# Tuning a nanobody against a Streptomyces I36 peptidase inhibitor

The nanobody covers a patch of strands and neighbouring loops on its target, a family I36 peptidase inhibitor from Streptomyces. This surface mixes aliphatic and aromatic side chains with polar and acidic ones.

Target sequence: MNRWATLAAAGAAALTSVFAFSGTASAANGVCSVQETCFYFNSNTSGSMIDYEGDQYTHHDDYFITSGSGQNQVVGNNAASLFCNMGPLFTCKTYFNSGYSGDSFKTLGGKRVNLPSWLKNNNASSESYYSGGCSGPGC

Starting nanobody: EVQLVESGGGQVETGGSLRLSCQASGSISSLSVMAWFRQRPGKEREFVATIPIRDGYTTYGSSVKGRFTISRDNAKSTVYLQMNSLKPEDTAVYYCYAWRGRNFSWGQGTQVTVSS

The predicted pose of the binder on its target:
Amino acid sequence: MNRWATLAAAGAAALTSVFAFSGTASAANGVCSVQETCFYFNSNTSGSMIDYEGDQYTHHDDYFITSGSGQNQVVGNNAASLFCNMGPLFTCKTYFNSGYSGDSFKTLGGKRVNLPSWLKNNNASSESYYSGGCSGPGC
Amino acid sequence: EVQLVESGGGQVETGGSLRLSCQASGSISSLSVMAWFRQRPGKEREFVATIPIRDGYTTYGSSVKGRFTISRDNAKSTVYLQMNSLKPEDTAVYYCYAWRGRNFSWGQGTQVTVSS
């Protein structure tokens, strides 16, 4: 009779960890605020949106939340446009693969853009950072 | 996570000056940039000024350029916003902001009120 199994179950319950902590403080609230990167289901920053504060290791565990086309669909491989609502000299960077890898596309703070054809509906991760306004190679 | 405490807000007449301070917990040498934002009544939060902690130059919002100056004192882990020639339109809650890689912090804000 293994008493360890019951203790393990109890330990897991204690971690109720507040999945509420799943970064919801930095997670979407349906408003594209300053210092957020916002992804849209349709081109021209249209359709359902999700707002991100900070880096997103993967878009595949997130859903578009605002009303409109694409609501409740997974964000990964389903974004057509973004608003880099970051301050001047910040950059948003969108990646083809999860984990900040693969080909990437940079957007300067303040810009609304359509994702290029190779990245539209192929988005998988994103990050934002202070770039000093540099957007060329090496930034 | 770095914690930010703003101070120096208050009431001042049009044409007056105020100096805001933002003290960061710990050393700011690990930060990339510190900044000031503000939220005017009925408006969304907006950019005011940035100061890089390393290489770079300060930047300003167009409505404050020439009147506001951002500066820093690394020894005190503090960033300042000198606000001159204040106008009623500068009435807002002013927020300090800090950025380092994946980590960022907002201060709680300090009220600035410019009376006509």

Residues are numbered sequentially along each chain, not by an antibody scheme. At the start, the binder's framework lies against target Val34, Gln35, Glu53 and Pro88. Its CDR1 loop meets target Phe90 and Tyr130, CDR2 touches Leu89, and CDR3 spans a region that includes Gln35, Asp55 and Ser128.

All structures and binding changes here are computational predictions, not experimental observations. Each mutant is made from, and compared with, the best design so far, called the reference.

## 1. Threonine 59 to histidine

Changing threonine 59 to histidine in CDR2 has a neutral predicted effect. Thr59 rests against target Leu89, and histidine reaches Pro88 as well. The extra contact brings no evident advantage, so threonine stays.

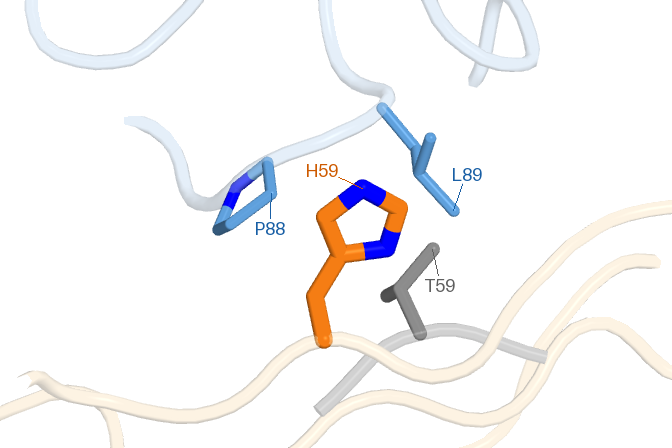
Threonine 59 to histidine beside target Pro88 and Leu89, with the old side chain gray, the new one orange and target residues blue. Here and below, any dashes link polar atoms that lie close in one sampled model; some don't hold up in repeat predictions, and the text doesn't count them.

## 2. Isoleucine 28 to leucine, isoleucine 53 to serine, arginine 102 to phenylalanine

These three edits, one per CDR, have a strongly negative predicted effect and are dropped. Neither isoleucine touches the target steadily, whereas Arg102 forms a salt bridge with target Asp55. The mutant cannot be placed reliably on the target. Losing the charge pair is a plausible cause, though the edits are not separated.

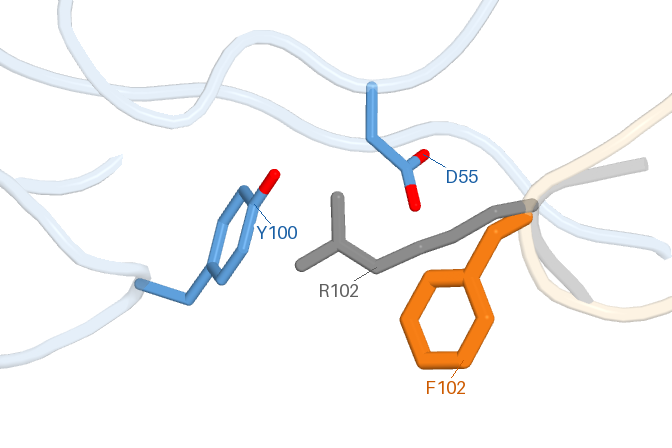
Arginine 102 to phenylalanine, overlaid on the reference pose near target Asp55 and Tyr100.

## 3. Arginine 102 to histidine

The predicted effect of arginine 102 to histidine in CDR3 is positive. The binder shifts, and the salt bridge to target Asp55 gives way to a hydrogen bond. His102 also lies against target Glu127 and Tyr129 and hydrogen-bonds to the backbone of Ser128. This wider set of contacts may outweigh the lost charge pair. The mutant becomes the reference.

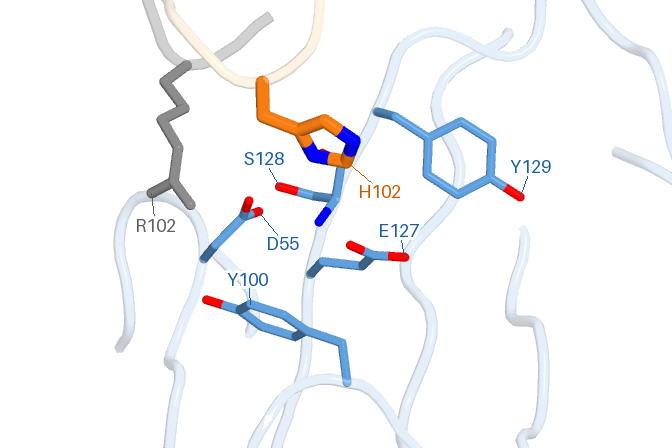
Arginine 102 to histidine among target Asp55, Tyr100, Glu127, Ser128 and Tyr129.

## 4. Histidine 102 to phenylalanine

For histidine 102 to phenylalanine, the predicted effect is strongly negative, and no dependable pose emerges. Phenylalanine keeps a flat ring but lacks nitrogens to hydrogen-bond with target Asp55 and Ser128, which suggests that ring shape is not enough. His102 stays.

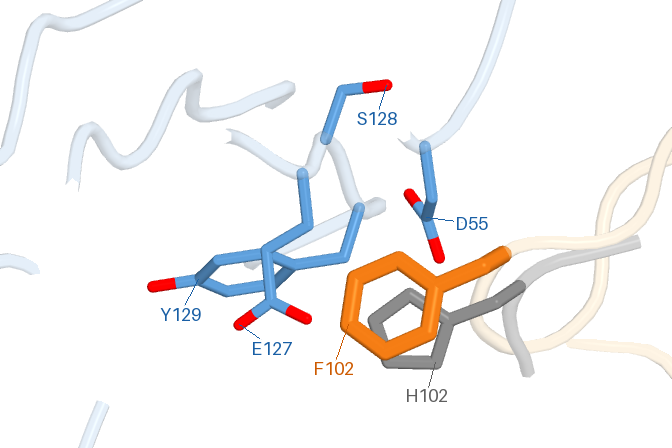
Histidine 102 to phenylalanine, overlaid on the reference pose near target Asp55, Glu127, Ser128 and Tyr129.

## 5. Tyrosine 97 to serine

Editing tyrosine 97 to serine in CDR3 gives a negative predicted effect. Tyrosine leans on target Gln35 and hydrogen-bonds to it, while serine only grazes it. Binder Trp99 gains contact with Gln35, but both it and His102 lose contacts with target Ser128. The large ring probably helps seat the loop, and it is retained.

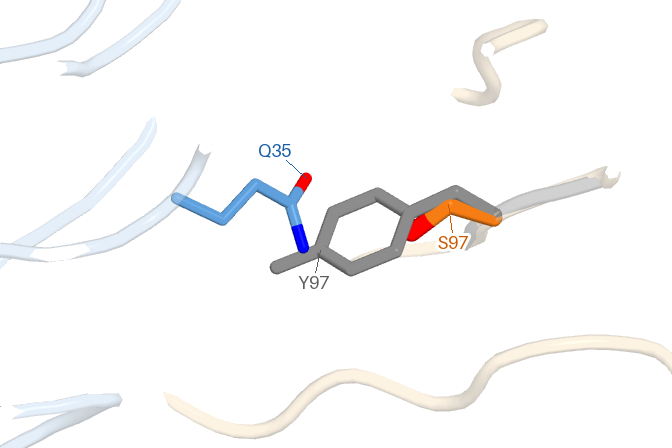
Tyrosine 97 to serine beside target Gln35, with the reference laid onto the mutant's pose.

## 6. Tryptophan 99 to lysine

Tryptophan 99 to lysine, also in CDR3, has a positive predicted effect. Tryptophan presses against target Met86, Phe90 and Ser128 through Tyr130. Lysine instead forms a salt bridge with Asp55 and a hydrogen bond to the Ser128 backbone.

The binder shifts, bringing its CDR2 residues Thr50, Pro52 and Tyr57 onto target Tyr130. Meanwhile, binder Tyr97 loses its hydrogen bond to target Gln35, and His102 lets go of target Glu127 and Ser128. The new charge pair and CDR2 contacts apparently more than repay these losses. Lys99 joins the reference.

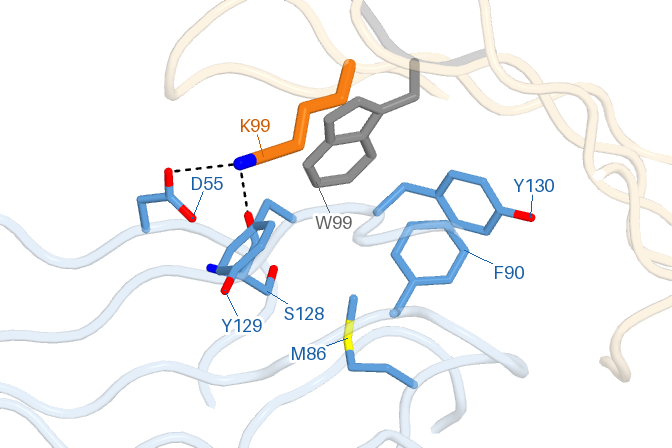
Tryptophan 99 to lysine among target Asp55, Met86, Phe90 and Ser128 through Tyr130.

## 7. Proline 52 to valine, lysine 99 to arginine, histidine 102 to phenylalanine

Together, these edits have a strongly negative predicted effect, leaving no trustworthy model of the complex. In the reference, Pro52 touches target Tyr130, while Lys99 and His102 both engage target Asp55. Phenylalanine at 102 is damaging by itself in mutant 4 and could account for this result, so the other two edits cannot be judged. None is kept.

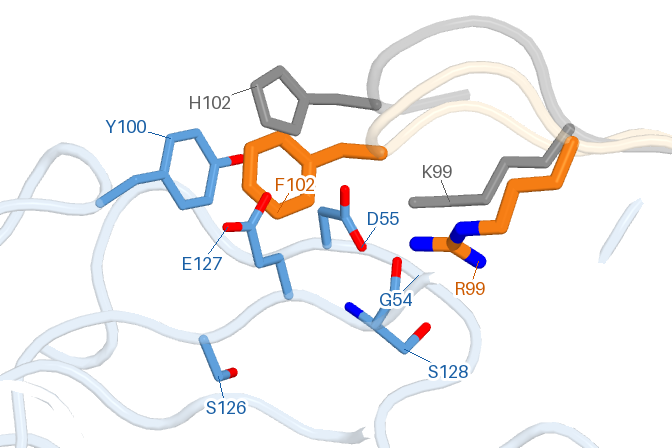
Histidine 102 to phenylalanine and lysine 99 to arginine, overlaid on the reference pose near target Asp55, Tyr100, Glu127 and Ser128.

## 8. Histidine 102 to tyrosine

With histidine 102 to tyrosine, the predicted effect is strongly negative. His102 hydrogen-bonds to target Asp55 and touches target Tyr100, but the mutant's placement is uncertain. Tyrosine can donate a hydrogen bond too, yet its hydroxyl sits beyond a larger ring, perhaps poorly positioned for Asp55. The reference stands.

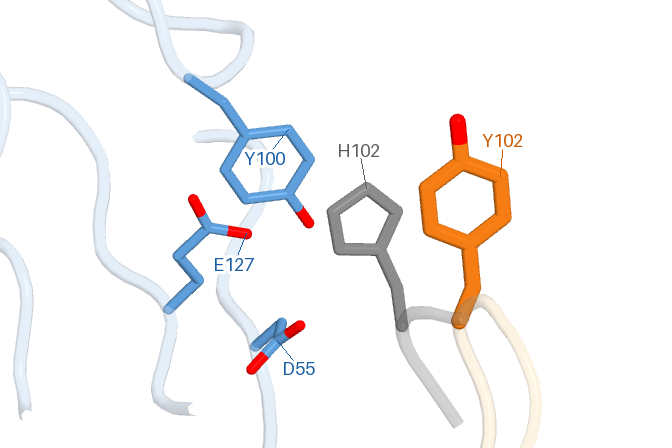
Histidine 102 to tyrosine, overlaid on the reference pose near target Asp55, Tyr100 and Glu127.

## 9. Asparagine 103 to valine

Asparagine 103 to valine in CDR3 has a negative predicted effect and is set aside. Neither side chain makes lasting contact with the target. Elsewhere, binder Tyr57 loses its contacts with target Gly132 and Gly133, while binder Thr59 gains a hydrogen bond to target Tyr130. The contacts do not explain how the edit produces these changes.

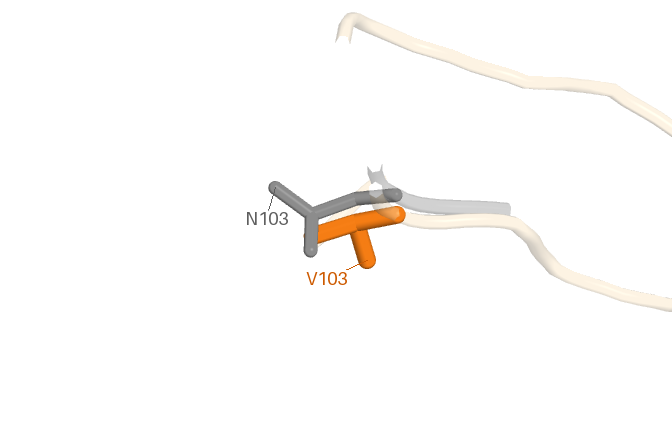
Asparagine 103 to valine, with no target residue near enough to draw.

## 10. Serine 32 to proline

The predicted effect is neutral for serine 32 to proline in CDR1. Serine has no steady partner, whereas proline rests on target Tyr130. However, binder Thr50 loses its contact with that ring, and binder Tyr57 loses backbone hydrogen bonds to target Tyr130 and Gly132. Gains and losses may cancel, and the reference keeps serine.

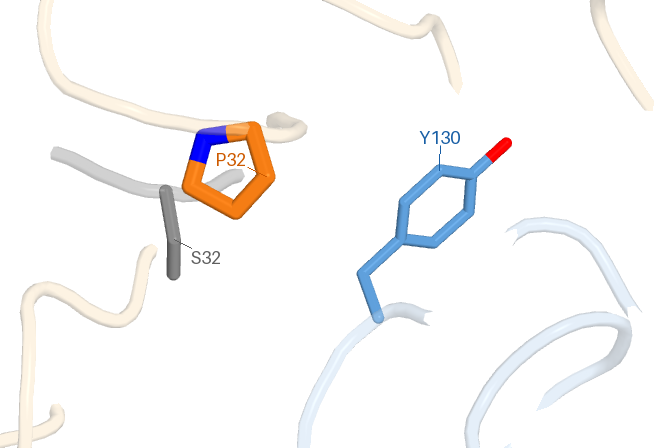
Serine 32 to proline beside target Tyr130.

## 11. Threonine 50 to aspartate

A strongly negative predicted effect follows from threonine 50 to aspartate in CDR2. Threonine sits against target Phe90 and Tyr130, while the mutant has no convincing pose. Burying a carboxylate against aromatic rings would strip away its water without supplying a partner charge, a likely reason for the drop. The edit is discarded.

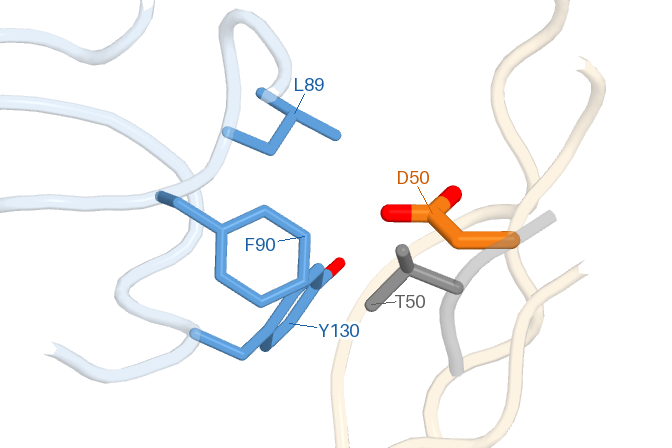
Threonine 50 to aspartate near target Leu89, Phe90 and Tyr130.

## 12. Histidine 102 to proline

Changing histidine 102 to proline has a strongly negative predicted effect, and the binder cannot be positioned with confidence. Proline cannot reproduce histidine's hydrogen bond to target Asp55, and its rigid backbone may also distort CDR3. The reference is unchanged.

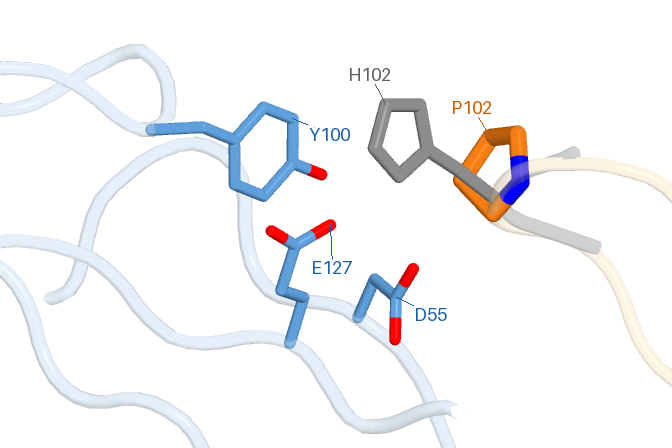
Histidine 102 to proline, overlaid on the reference pose near target Asp55, Tyr100 and Glu127.

## 13. Serine 32 to proline, threonine 50 to leucine, histidine 102 to arginine

The combined predicted effect of these edits is positive. Pro32 adds a contact with target Tyr130. Leu50 keeps threonine's contact with that ring and exchanges target Phe90 for Leu89, a natural match for its nonpolar side chain. Arg102 still touches target Tyr100 and replaces histidine's hydrogen bond with salt bridges to both Asp55 and Glu127.

The pose shifts, and binder Tyr57 loses its contacts with target Tyr130, Gly132 and Gly133. Proline alone is neutral, and the other two edits are not tested singly on this reference, so the credit belongs to the combination. All three are carried forward.

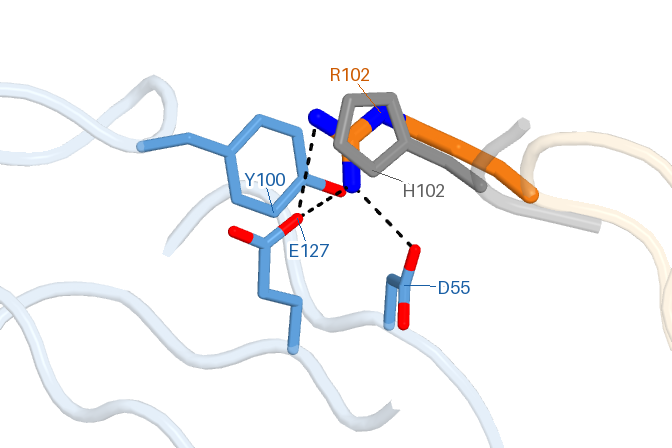
Histidine 102 to arginine among target Asp55, Tyr100 and Glu127.

## 14. Threonine 59 to serine, tyrosine 97 to methionine, lysine 99 to arginine

For this trio the predicted effect is strongly negative, with no reliable pose to inspect. In the reference, Thr59 only brushes target Pro88 and Leu89, Tyr97 lies against target Gln35 and Phe90, and Lys99 holds target Asp55 and Ser128. The two CDR3 edits are therefore the likelier causes, though neither is isolated. All three are dropped.

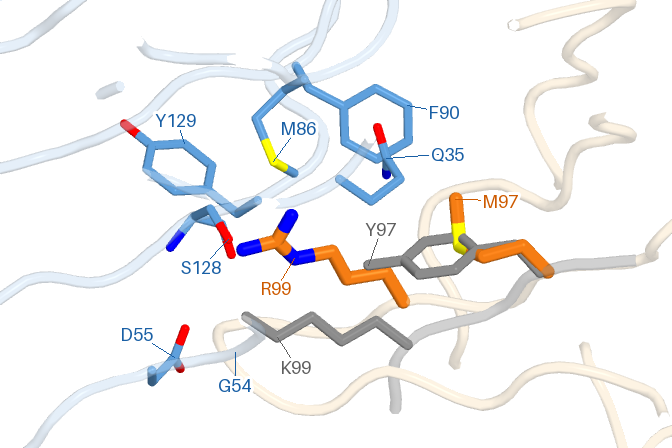
Lysine 99 to arginine and tyrosine 97 to methionine, overlaid on the reference pose near target Gln35, Asp55, Phe90 and Ser128.

## 15. Arginine 102 to lysine

Arginine 102 to lysine has a strongly negative predicted effect. Arginine bridges target Asp55 and Glu127 while resting on Tyr100, but the mutant has no well-defined placement. Lysine keeps the charge, so geometry probably matters: arginine and histidine both offer a flat group with more than one nitrogen, whereas lysine ends in a single amine. Arg102 stays.

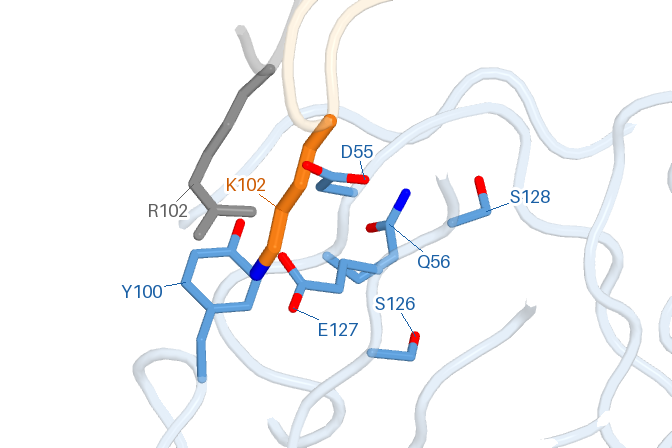
Arginine 102 to lysine, overlaid on the reference pose near target Asp55, Tyr100 and Glu127.

## What this target wants from a binder

The best design is mutant 13, whose predicted binding is far better than that of the starting nanobody. It differs by Pro32, Leu50 and Lys99, with position 102 back at arginine.

Final nanobody: EVQLVESGGGQVETGGSLRLSCQASGSISSLPVMAWFRQRPGKEREFVALIPIRDGYTTYGSSVKGRFTISRDNAKSTVYLQMNSLKPEDTAVYYCYAKRGRNFSWGQGTQVTVSS

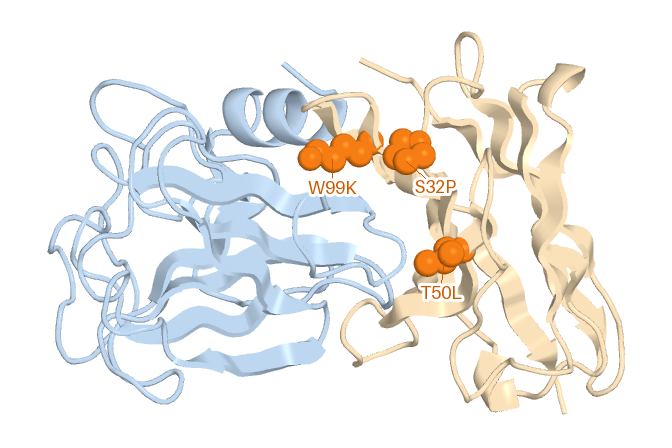
The final complex, with the target pale blue, the binder pale orange and side chains that differ from the start as orange spheres.

At target Asp55 and Glu127, the predictions favor a pair of basic CDR3 residues: Lys99 reaching Asp55, and Arg102 bridging both acids. Histidine also serves at 102 and is preferred to arginine in the starting background, so the choice seems to depend on the other residues.

Over target Leu89, Phe90 and Tyr130, the favored design places nonpolar Pro32, Val33 and Leu50, with the ring of binder Tyr97 against target Gln35 and Phe90. Binder Phe37, Arg45, Phe47, Phe104 and Trp106 complete the modelled interface, though no mutant tests them.

The predictions disfavor phenylalanine, tyrosine, proline or lysine at binder position 102, aspartate at 50, serine at 97 and valine at 103. Arginine at 99 appears only in unfavorable combinations, so its own effect remains unresolved.